Researcher: The target is the C-terminal specificity domain-containing protein of the Type ISP restriction-modification enzyme LLaBIII, from Corynebacterium: MDSSSNPGWTVFCWQHTIFHRVRQGVWATRRPCRRPPPKAATSISRVVVHPPRRFPELPPTPSPRERFDQLTEAGRTLMDLHVNYEDVDPYPVNVQVKKSADPDDRETWRVTKMKWAKKKDPETGKNVNDTTTIIYSPKVTVSGISEEAERYLLGSRSALGWIIDRYQVKKDKASGIVNDPNDWCDEVANPRYIVDLIAKVTRVAVETVRITDSLR

The starting design is a 71-residue minibinder: SESEGDRELREALIRRRLEIANRIYAEAGKYFDMIAAEEGISSPEGKEALVDELLSSFSPAEAAQIKRAMQ

Predicted starting complex, target first:
Amino acid sequence: MDSSSNPGWTVFCWQHTIFHRVRQGVWATRRPCRRPPPKAATSISRVVVHPPRRFPELPPTPSPRERFDQLTEAGRTLMDLHVNYEDVDPYPVNVQVKKSADPDDRETWRVTKMKWAKKKDPETGKNVNDTTTIIYSPKVTVSGISEEAERYLLGSRSALGWIIDRYQVKKDKASGIVNDPNDWCDEVANPRYIVDLIAKVTRVAVETVRITDSLR
Amino acid sequence: SESEGDRELREALIRRRLEIANRIYAEAGKYFDMIAAEEGISSPEGKEALVDELLSSFSPAEAAQIKRAMQ
């Protein structure tokens, strides 16, 4: 799985399709089951056409029925996308692991505090977050995240921003309780749970933004 | 059971999905009104038959949600 490398790092394309075998059997067809209107309700406007001398090559304006179908199908797609975010096809991020770290060792995938990578803003010269890249740990970096994902907001913060904020080892000073997201990874016996979560939430964010953009 | 962060994230994603889908469905309602006008359909019974036809490929639960959001 080494397509290219930075020196000292092994790169994985995180295009994991955990449900390949199930997907082959579950691919349900959704045919548009739409009959023509039951009467000669072809719009009168469609049968009365004045041939212009230089007919414009403009794309046809969608009919109200075409637009209705586009909108209701987009809504169905959005609902299906979020039904169980753990079951969505993950966004194909790149996962870089230091060559000194063993990708089969669960310790390699433990998280303490993630952060956005930094890049220099070409307009101001200042360091800003590179929202294509999460520094997951000193051993693991997740890149290839689409910048579009930051437009998917849960309140005031992007969904990935929520993950970065919430999936950290944090001691509550008042209670003394340590919140450690690695405990859940241990309980479900999936050391890569948080990496998978990042990729799946990126998929949800990107697809939602693209669907809503397409409806403008 | 799941962590508090996981629960909060799942709940937020579900809520955001419904907000976005319902806005899309409300917009579809404007085009439903145009279709009804083009068909000369103004009675409540006629509109109900029309929406059932337009949503015939949807499950009853999906169709009910769409109708509710369309007003």

Where does it sit?

Modeller: Its long first helix follows the target's helical surface from Pro64 to Tyr85 and reaches a patch around target Leu154, Arg166 and Tyr167. Its two other helices add contacts near target Phe68 and Arg76. All structures and binding effects here are computed estimates, awaiting experimental confirmation.

Researcher: Binder Ile35, in the first helix, touches target Pro64, Arg65 and Phe68. Does leucine in place of Ile35 make a better binder?

Modeller: No, they are predicted to be on par. Leucine loses Phe68 but keeps the other two, which apparently suffices. The starting design remains the parent sequence, which changes only when a variant improves on it.

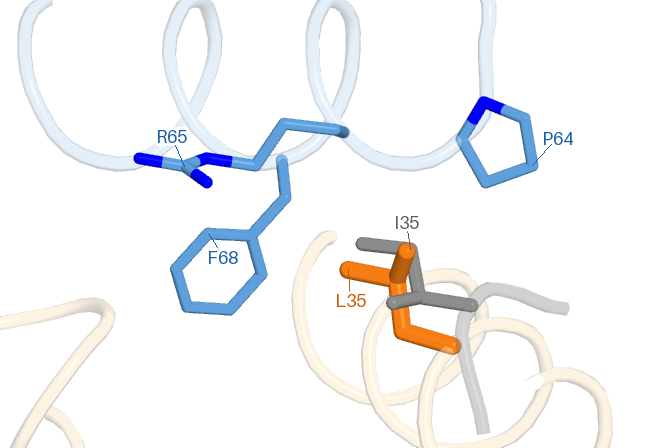
Leucine (orange) in place of Ile35 (gray), with target Pro64, Arg65 and Phe68 (blue). Dashes in these pictures mark polar contacts in a single prediction; the text goes by what most predictions agree on, which may be fewer bonds.

Researcher: Binder Glu8 forms a salt bridge with target Arg166. Does serine in place of Glu8 undermine binding?

Modeller: No, it keeps pace in the predictions. Serine loses the bridge and only grazes target Trp162, suggesting that the charge pair contributes little.

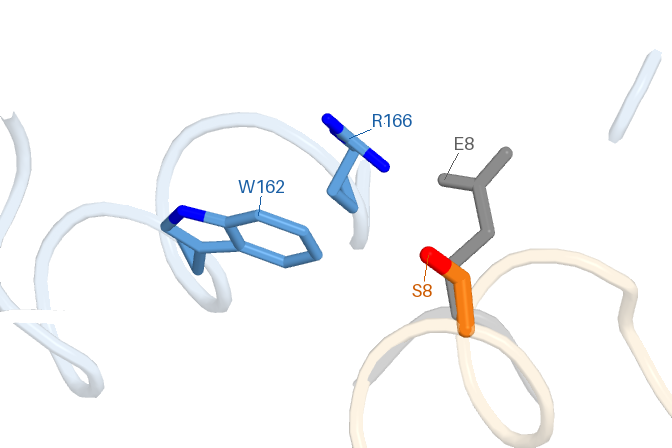
Serine in place of Glu8, with target Trp162 and Arg166.

Researcher: Binder Ala12 brushes target Leu154. How does the variant with isoleucine in place of Ala12 bind?

Modeller: Much as the parent sequence does, by prediction. Isoleucine rests against target Leu154 and Trp162, but the added hydrophobic contact brings no evident gain.

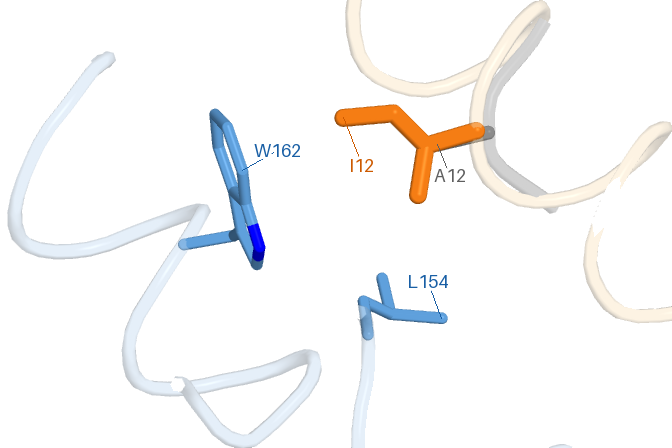
Isoleucine in place of Ala12, with target Leu154 and Trp162.

Researcher: Binder Gly5, at the start of the first helix, makes glancing contact with target Tyr167. Which way does proline in place of Gly5 shift affinity?

Modeller: Upward; predicted affinity rises. The ring lies against target Arg166 and Tyr167. Proline suits a helix's first turn, so it probably steadies the backbone while adding contact surface. This variant becomes the parent sequence.

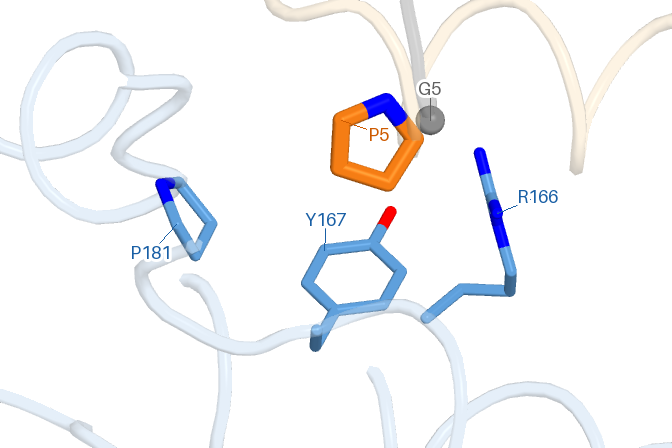
Proline in place of Gly5, with target Arg166, Tyr167 and Pro181.

Researcher: Binder Glu39, late in that helix, has no lasting target contact. Might leucine in place of Glu39 bind more poorly?

Modeller: No, similar binding is expected. Leucine finds no steady partner either.

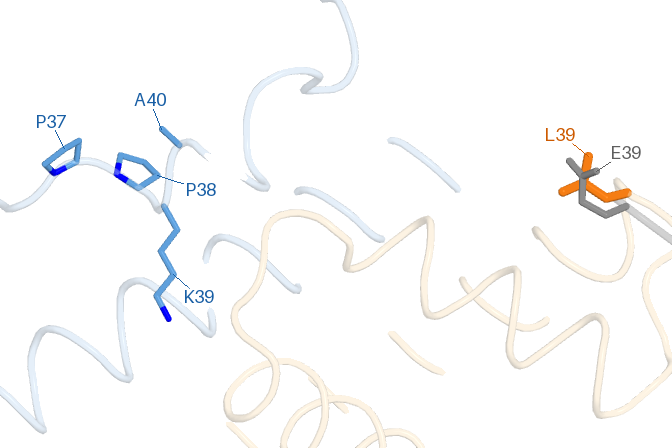
Leucine in place of Glu39, with target Pro37, Pro38, Lys39 and Ala40.

Researcher: Ser1, at the binder's tip, skims target Trp184. Is the version with glycine in place of Ser1 better?

Modeller: No, the predictions put them level. Glycine only skims target Trp184 and Glu187, so this end probably matters little.

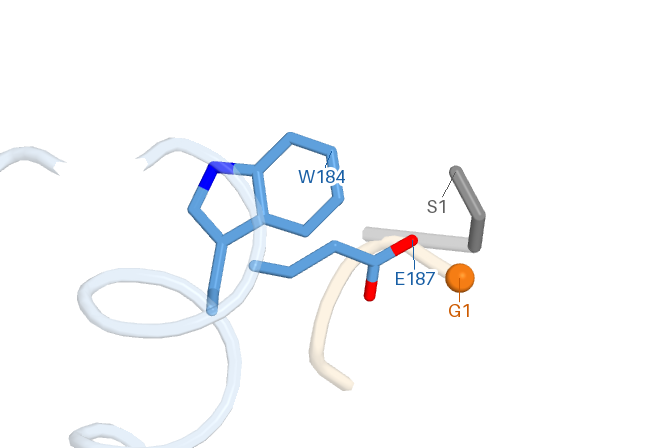
Glycine in place of Ser1, with target Trp184 and Glu187.

Researcher: Binder Glu8 now touches target Trp162 as well as pairing with Arg166. Does glutamine in place of Glu8 undermine that hold?

Modeller: No, predicted binding holds steady. Glutamine keeps the Trp162 contact and hydrogen-bonds to Arg166, so the negative charge again looks dispensable.

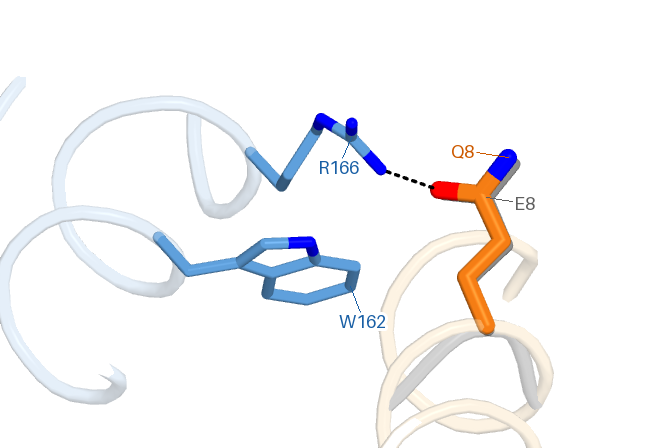
Glutamine in place of Glu8, with target Trp162 and Arg166.

Researcher: Binder Ile35 still meets target Pro64, Arg65 and Phe68. With Pro5 present, how does leucine in place of Ile35 compare?

Modeller: It is modelled to bind as the parent sequence does. Again only the Phe68 contact goes, and either branched side chain seems adequate.

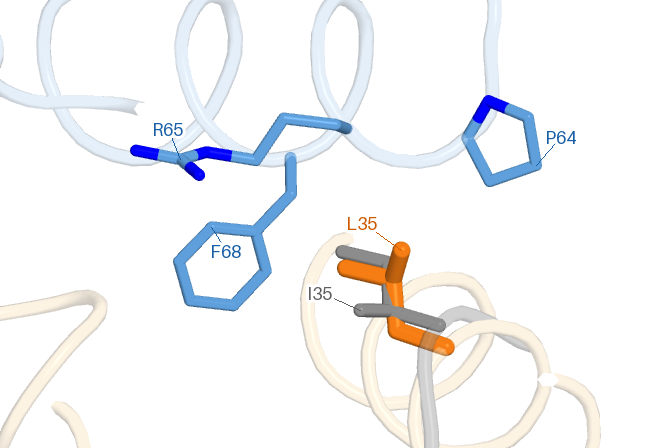
Leucine in place of Ile35, with target Pro64, Arg65 and Phe68.

Researcher: Binder Phe32, in the first helix, leans on target Phe68. Which way does glutamate in place of Phe32 move affinity?

Modeller: Neither way, by prediction. Glutamate still reaches Phe68, while binder Glu39 and Glu53 gain salt bridges to target Arg65, which may offset losing the aromatic ring.

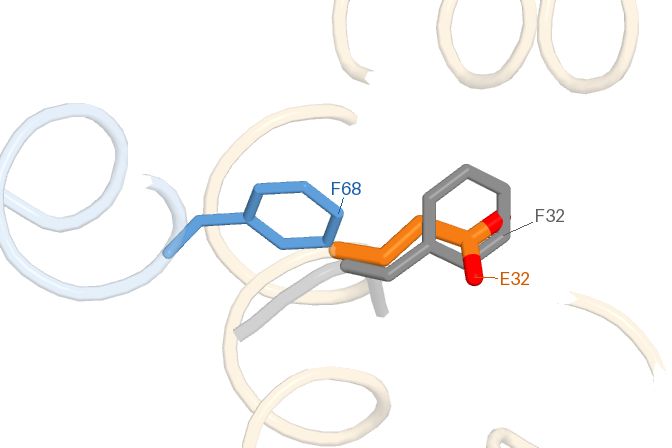
Glutamate in place of Phe32, with target Phe68.

Researcher: Glu62, in the binder's third helix, pairs with target Arg76 but lies near the like-charged target Asp80. Might aspartate in place of Glu62 bind more poorly?

Modeller: No, binding is expected to be similar. The shorter side chain makes no steady contact, so losing an attraction and a repulsion may cancel out.

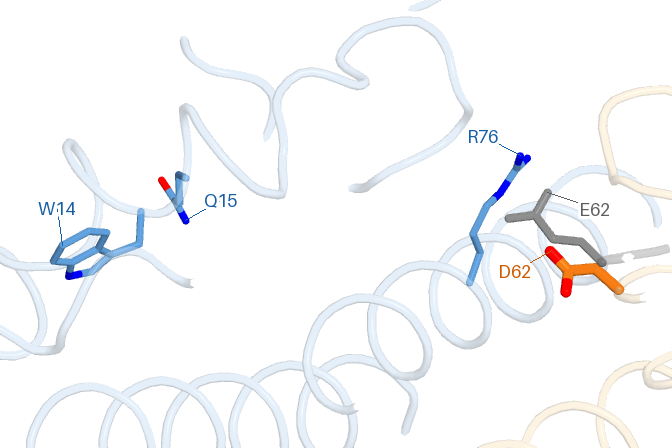
Aspartate in place of Glu62, with target Trp14, Gln15 and Arg76.

Researcher: Binder Ala28, in the first helix, sits against target Phe68 and Leu71. Does isoleucine in place of Ala28 make a better binder?

Modeller: No, it is predicted to be poorer. Isoleucine touches the same pair, but binder Tyr25 loses target Thr72 and Gly75, and binder Ala21 loses target Met79. The extra bulk probably props the helix away from the surface, so alanine stays.

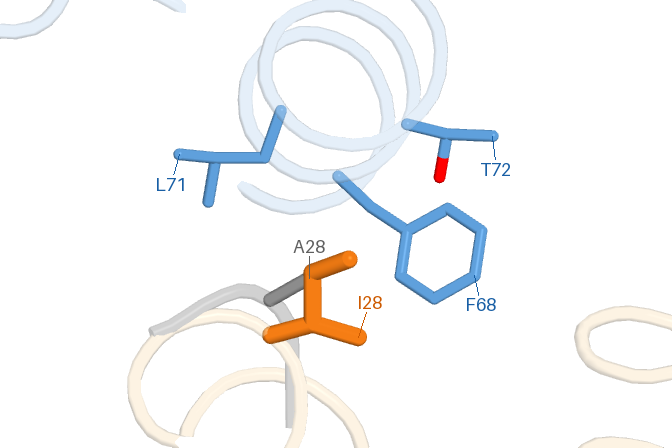
Isoleucine in place of Ala28, with target Phe68, Leu71 and Thr72.

Researcher: Ser57, in a binder loop, hydrogen-bonds through its backbone to target Arg76. Does aspartate in place of Ser57 undermine binding?

Modeller: No, the computed binding keeps pace. The bond survives, as one made by the backbone often can when the side chain changes.

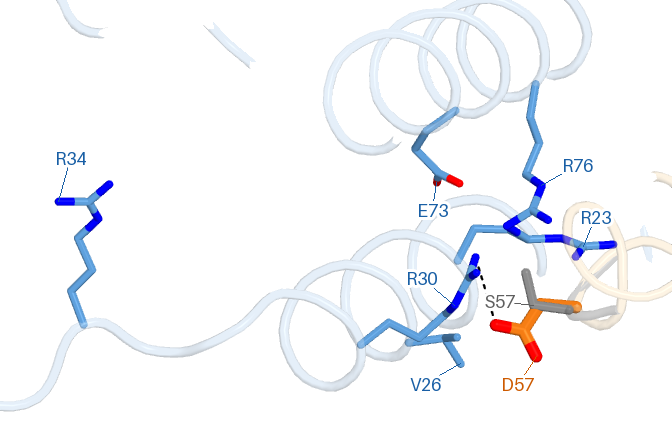
Aspartate in place of Ser57, with target residues including Glu73 and Arg76.

Researcher: Binder Arg10, in the first helix, lies against target Tyr85. How does the variant with methionine in place of Arg10 bind?

Modeller: More weakly than the parent sequence, according to the prediction. Methionine keeps Tyr85, but contacts rearrange, with binder Pro5 losing target Arg166, Glu8 losing target Trp162 and Leu9 losing target Leu197. Arginine's charge may help seat this stretch near target Glu86, so it stays.

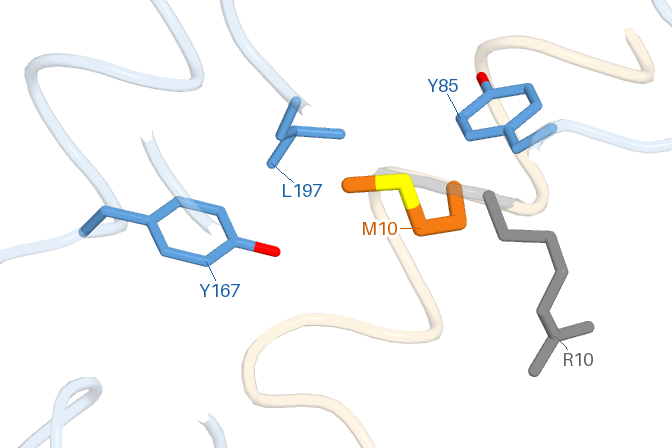
Methionine in place of Arg10, with target Tyr85, Tyr167 and Leu197.

Researcher: Binder Arg17, further along, touches target Met79, His82 and Val83. Which way does tyrosine in place of Arg17 shift affinity?

Modeller: Upward; affinity is predicted to rise. Tyrosine lies on target Leu78, Met79 and His82, while binder Ile14 picks up target Val83. An aromatic ring probably suits this largely nonpolar patch better than a flexible, charged side chain. This becomes the parent sequence, carrying Pro5 and Tyr17.

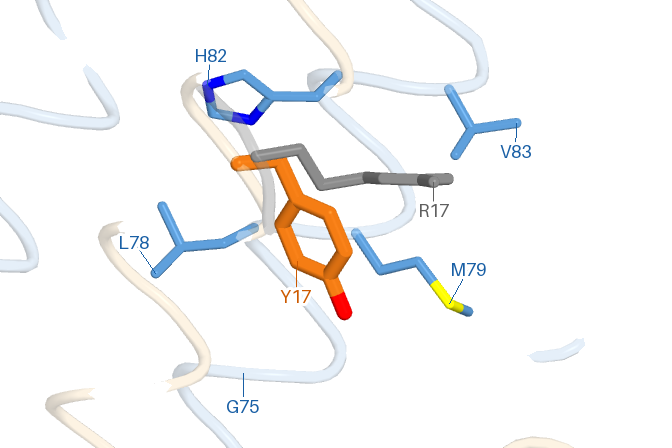
Tyrosine in place of Arg17, with target Leu78, Met79, His82 and Val83.

Researcher: Binder Glu8 retains its contacts with target Trp162 and Arg166. Might lysine in place of Glu8 bind more poorly?

Modeller: No, comparable binding is expected. Lysine keeps Trp162 and loses the salt bridge. As with serine and glutamine, charge seems to count for little here.

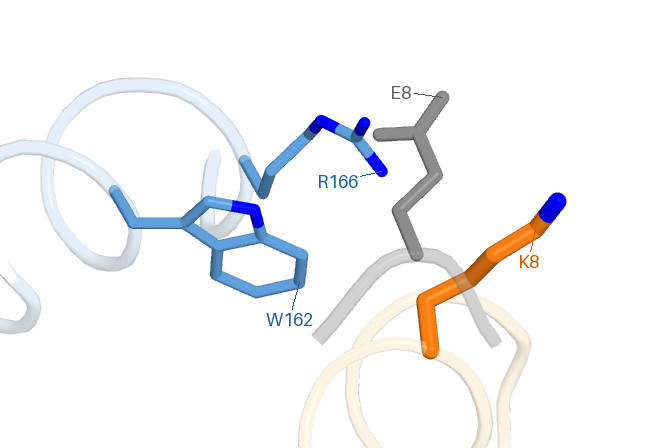
Lysine in place of Glu8, with target Trp162 and Arg166.

Researcher: Binder Tyr17 covers target Leu78, Met79 and His82. Is the version with tryptophan in place of Tyr17 better?

Modeller: No, they are computed to be on par. The larger ring meets the same residues, suggesting that tyrosine already provides enough aromatic surface.

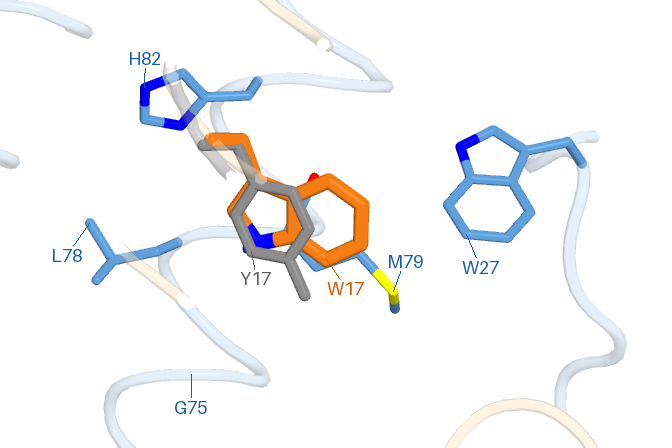
Tryptophan in place of Tyr17, with target Leu78, Met79 and His82.

Researcher: Leu50, in the binder's second helix, has no steady target partner. Does isoleucine in place of Leu50 undermine binding?

Modeller: No, it keeps pace by prediction. This conservative replacement also stays clear of the target.

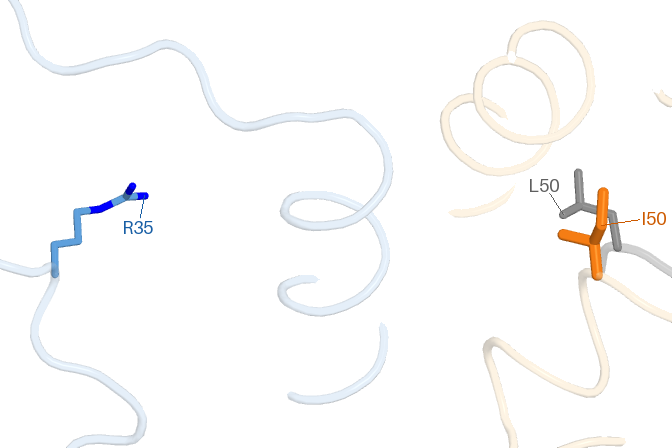
Isoleucine in place of Leu50, with target Arg35.

Researcher: Binder Tyr25, midway along the first helix, rests on target Gly75. How does the variant with isoleucine in place of Tyr25 bind?

Modeller: It is predicted to bind far more weakly. The binder shifts position, Ile25 meets target Thr17 and Arg21 instead, and binder Ser57, Glu62 and Met70 lose their contacts with target Arg76, Met79 and Phe68, respectively. Glycine leaves room on a helix surface for a flat ring, which branched isoleucine probably cannot imitate.

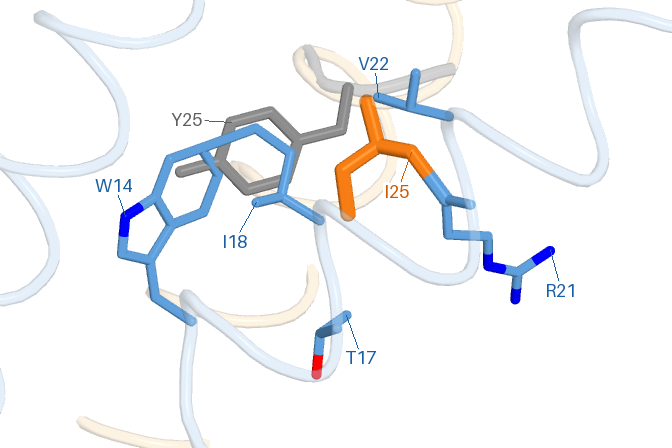
Isoleucine in place of Tyr25, with the old binder laid onto the new pose and target Trp14, Thr17, Ile18, Arg21 and Val22.

Researcher: Which design is best overall?

Modeller: The one with proline in place of Gly5 and tyrosine in place of Arg17. It is predicted to bind far better than the starting design, with a confidently modelled interface.

Its sequence is: SESEPDRELREALIRRYLEIANRIYAEAGKYFDMIAAEEGISSPEGKEALVDELLSSFSPAEAAQIKRAMQ

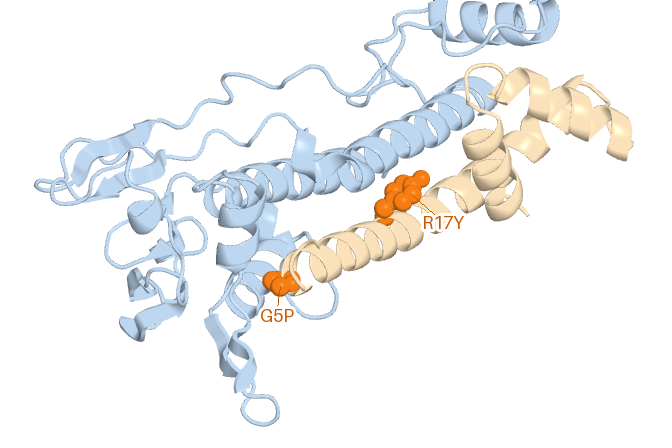
The whole final complex, with the target pale blue, the binder pale orange and the changed side chains as orange spheres.

Researcher: What does this target want from a binder?

Modeller: The predictions favor a long helix that fits closely. They favor proline at binder position 5 against target Arg166 and Tyr167, arginine at 10 beside target Tyr85 and Glu86, and tyrosine or tryptophan at 17 over target Leu78, Met79 and His82. Further along, they favor tyrosine at 25 on target Gly75 and a small alanine at 28 against target Phe68 and Leu71. Binder Leu9, Leu13, Ile24 and Tyr31 also supply modelled packing, though their importance is untested.

The salt bridges from binder positions 8 and 62 appear optional, and extra hydrophobic bulk at 12 brings no predicted gain. The predictions argue against methionine at 10, isoleucine at 28 and, most strongly, giving up the ring at 25 for isoleucine.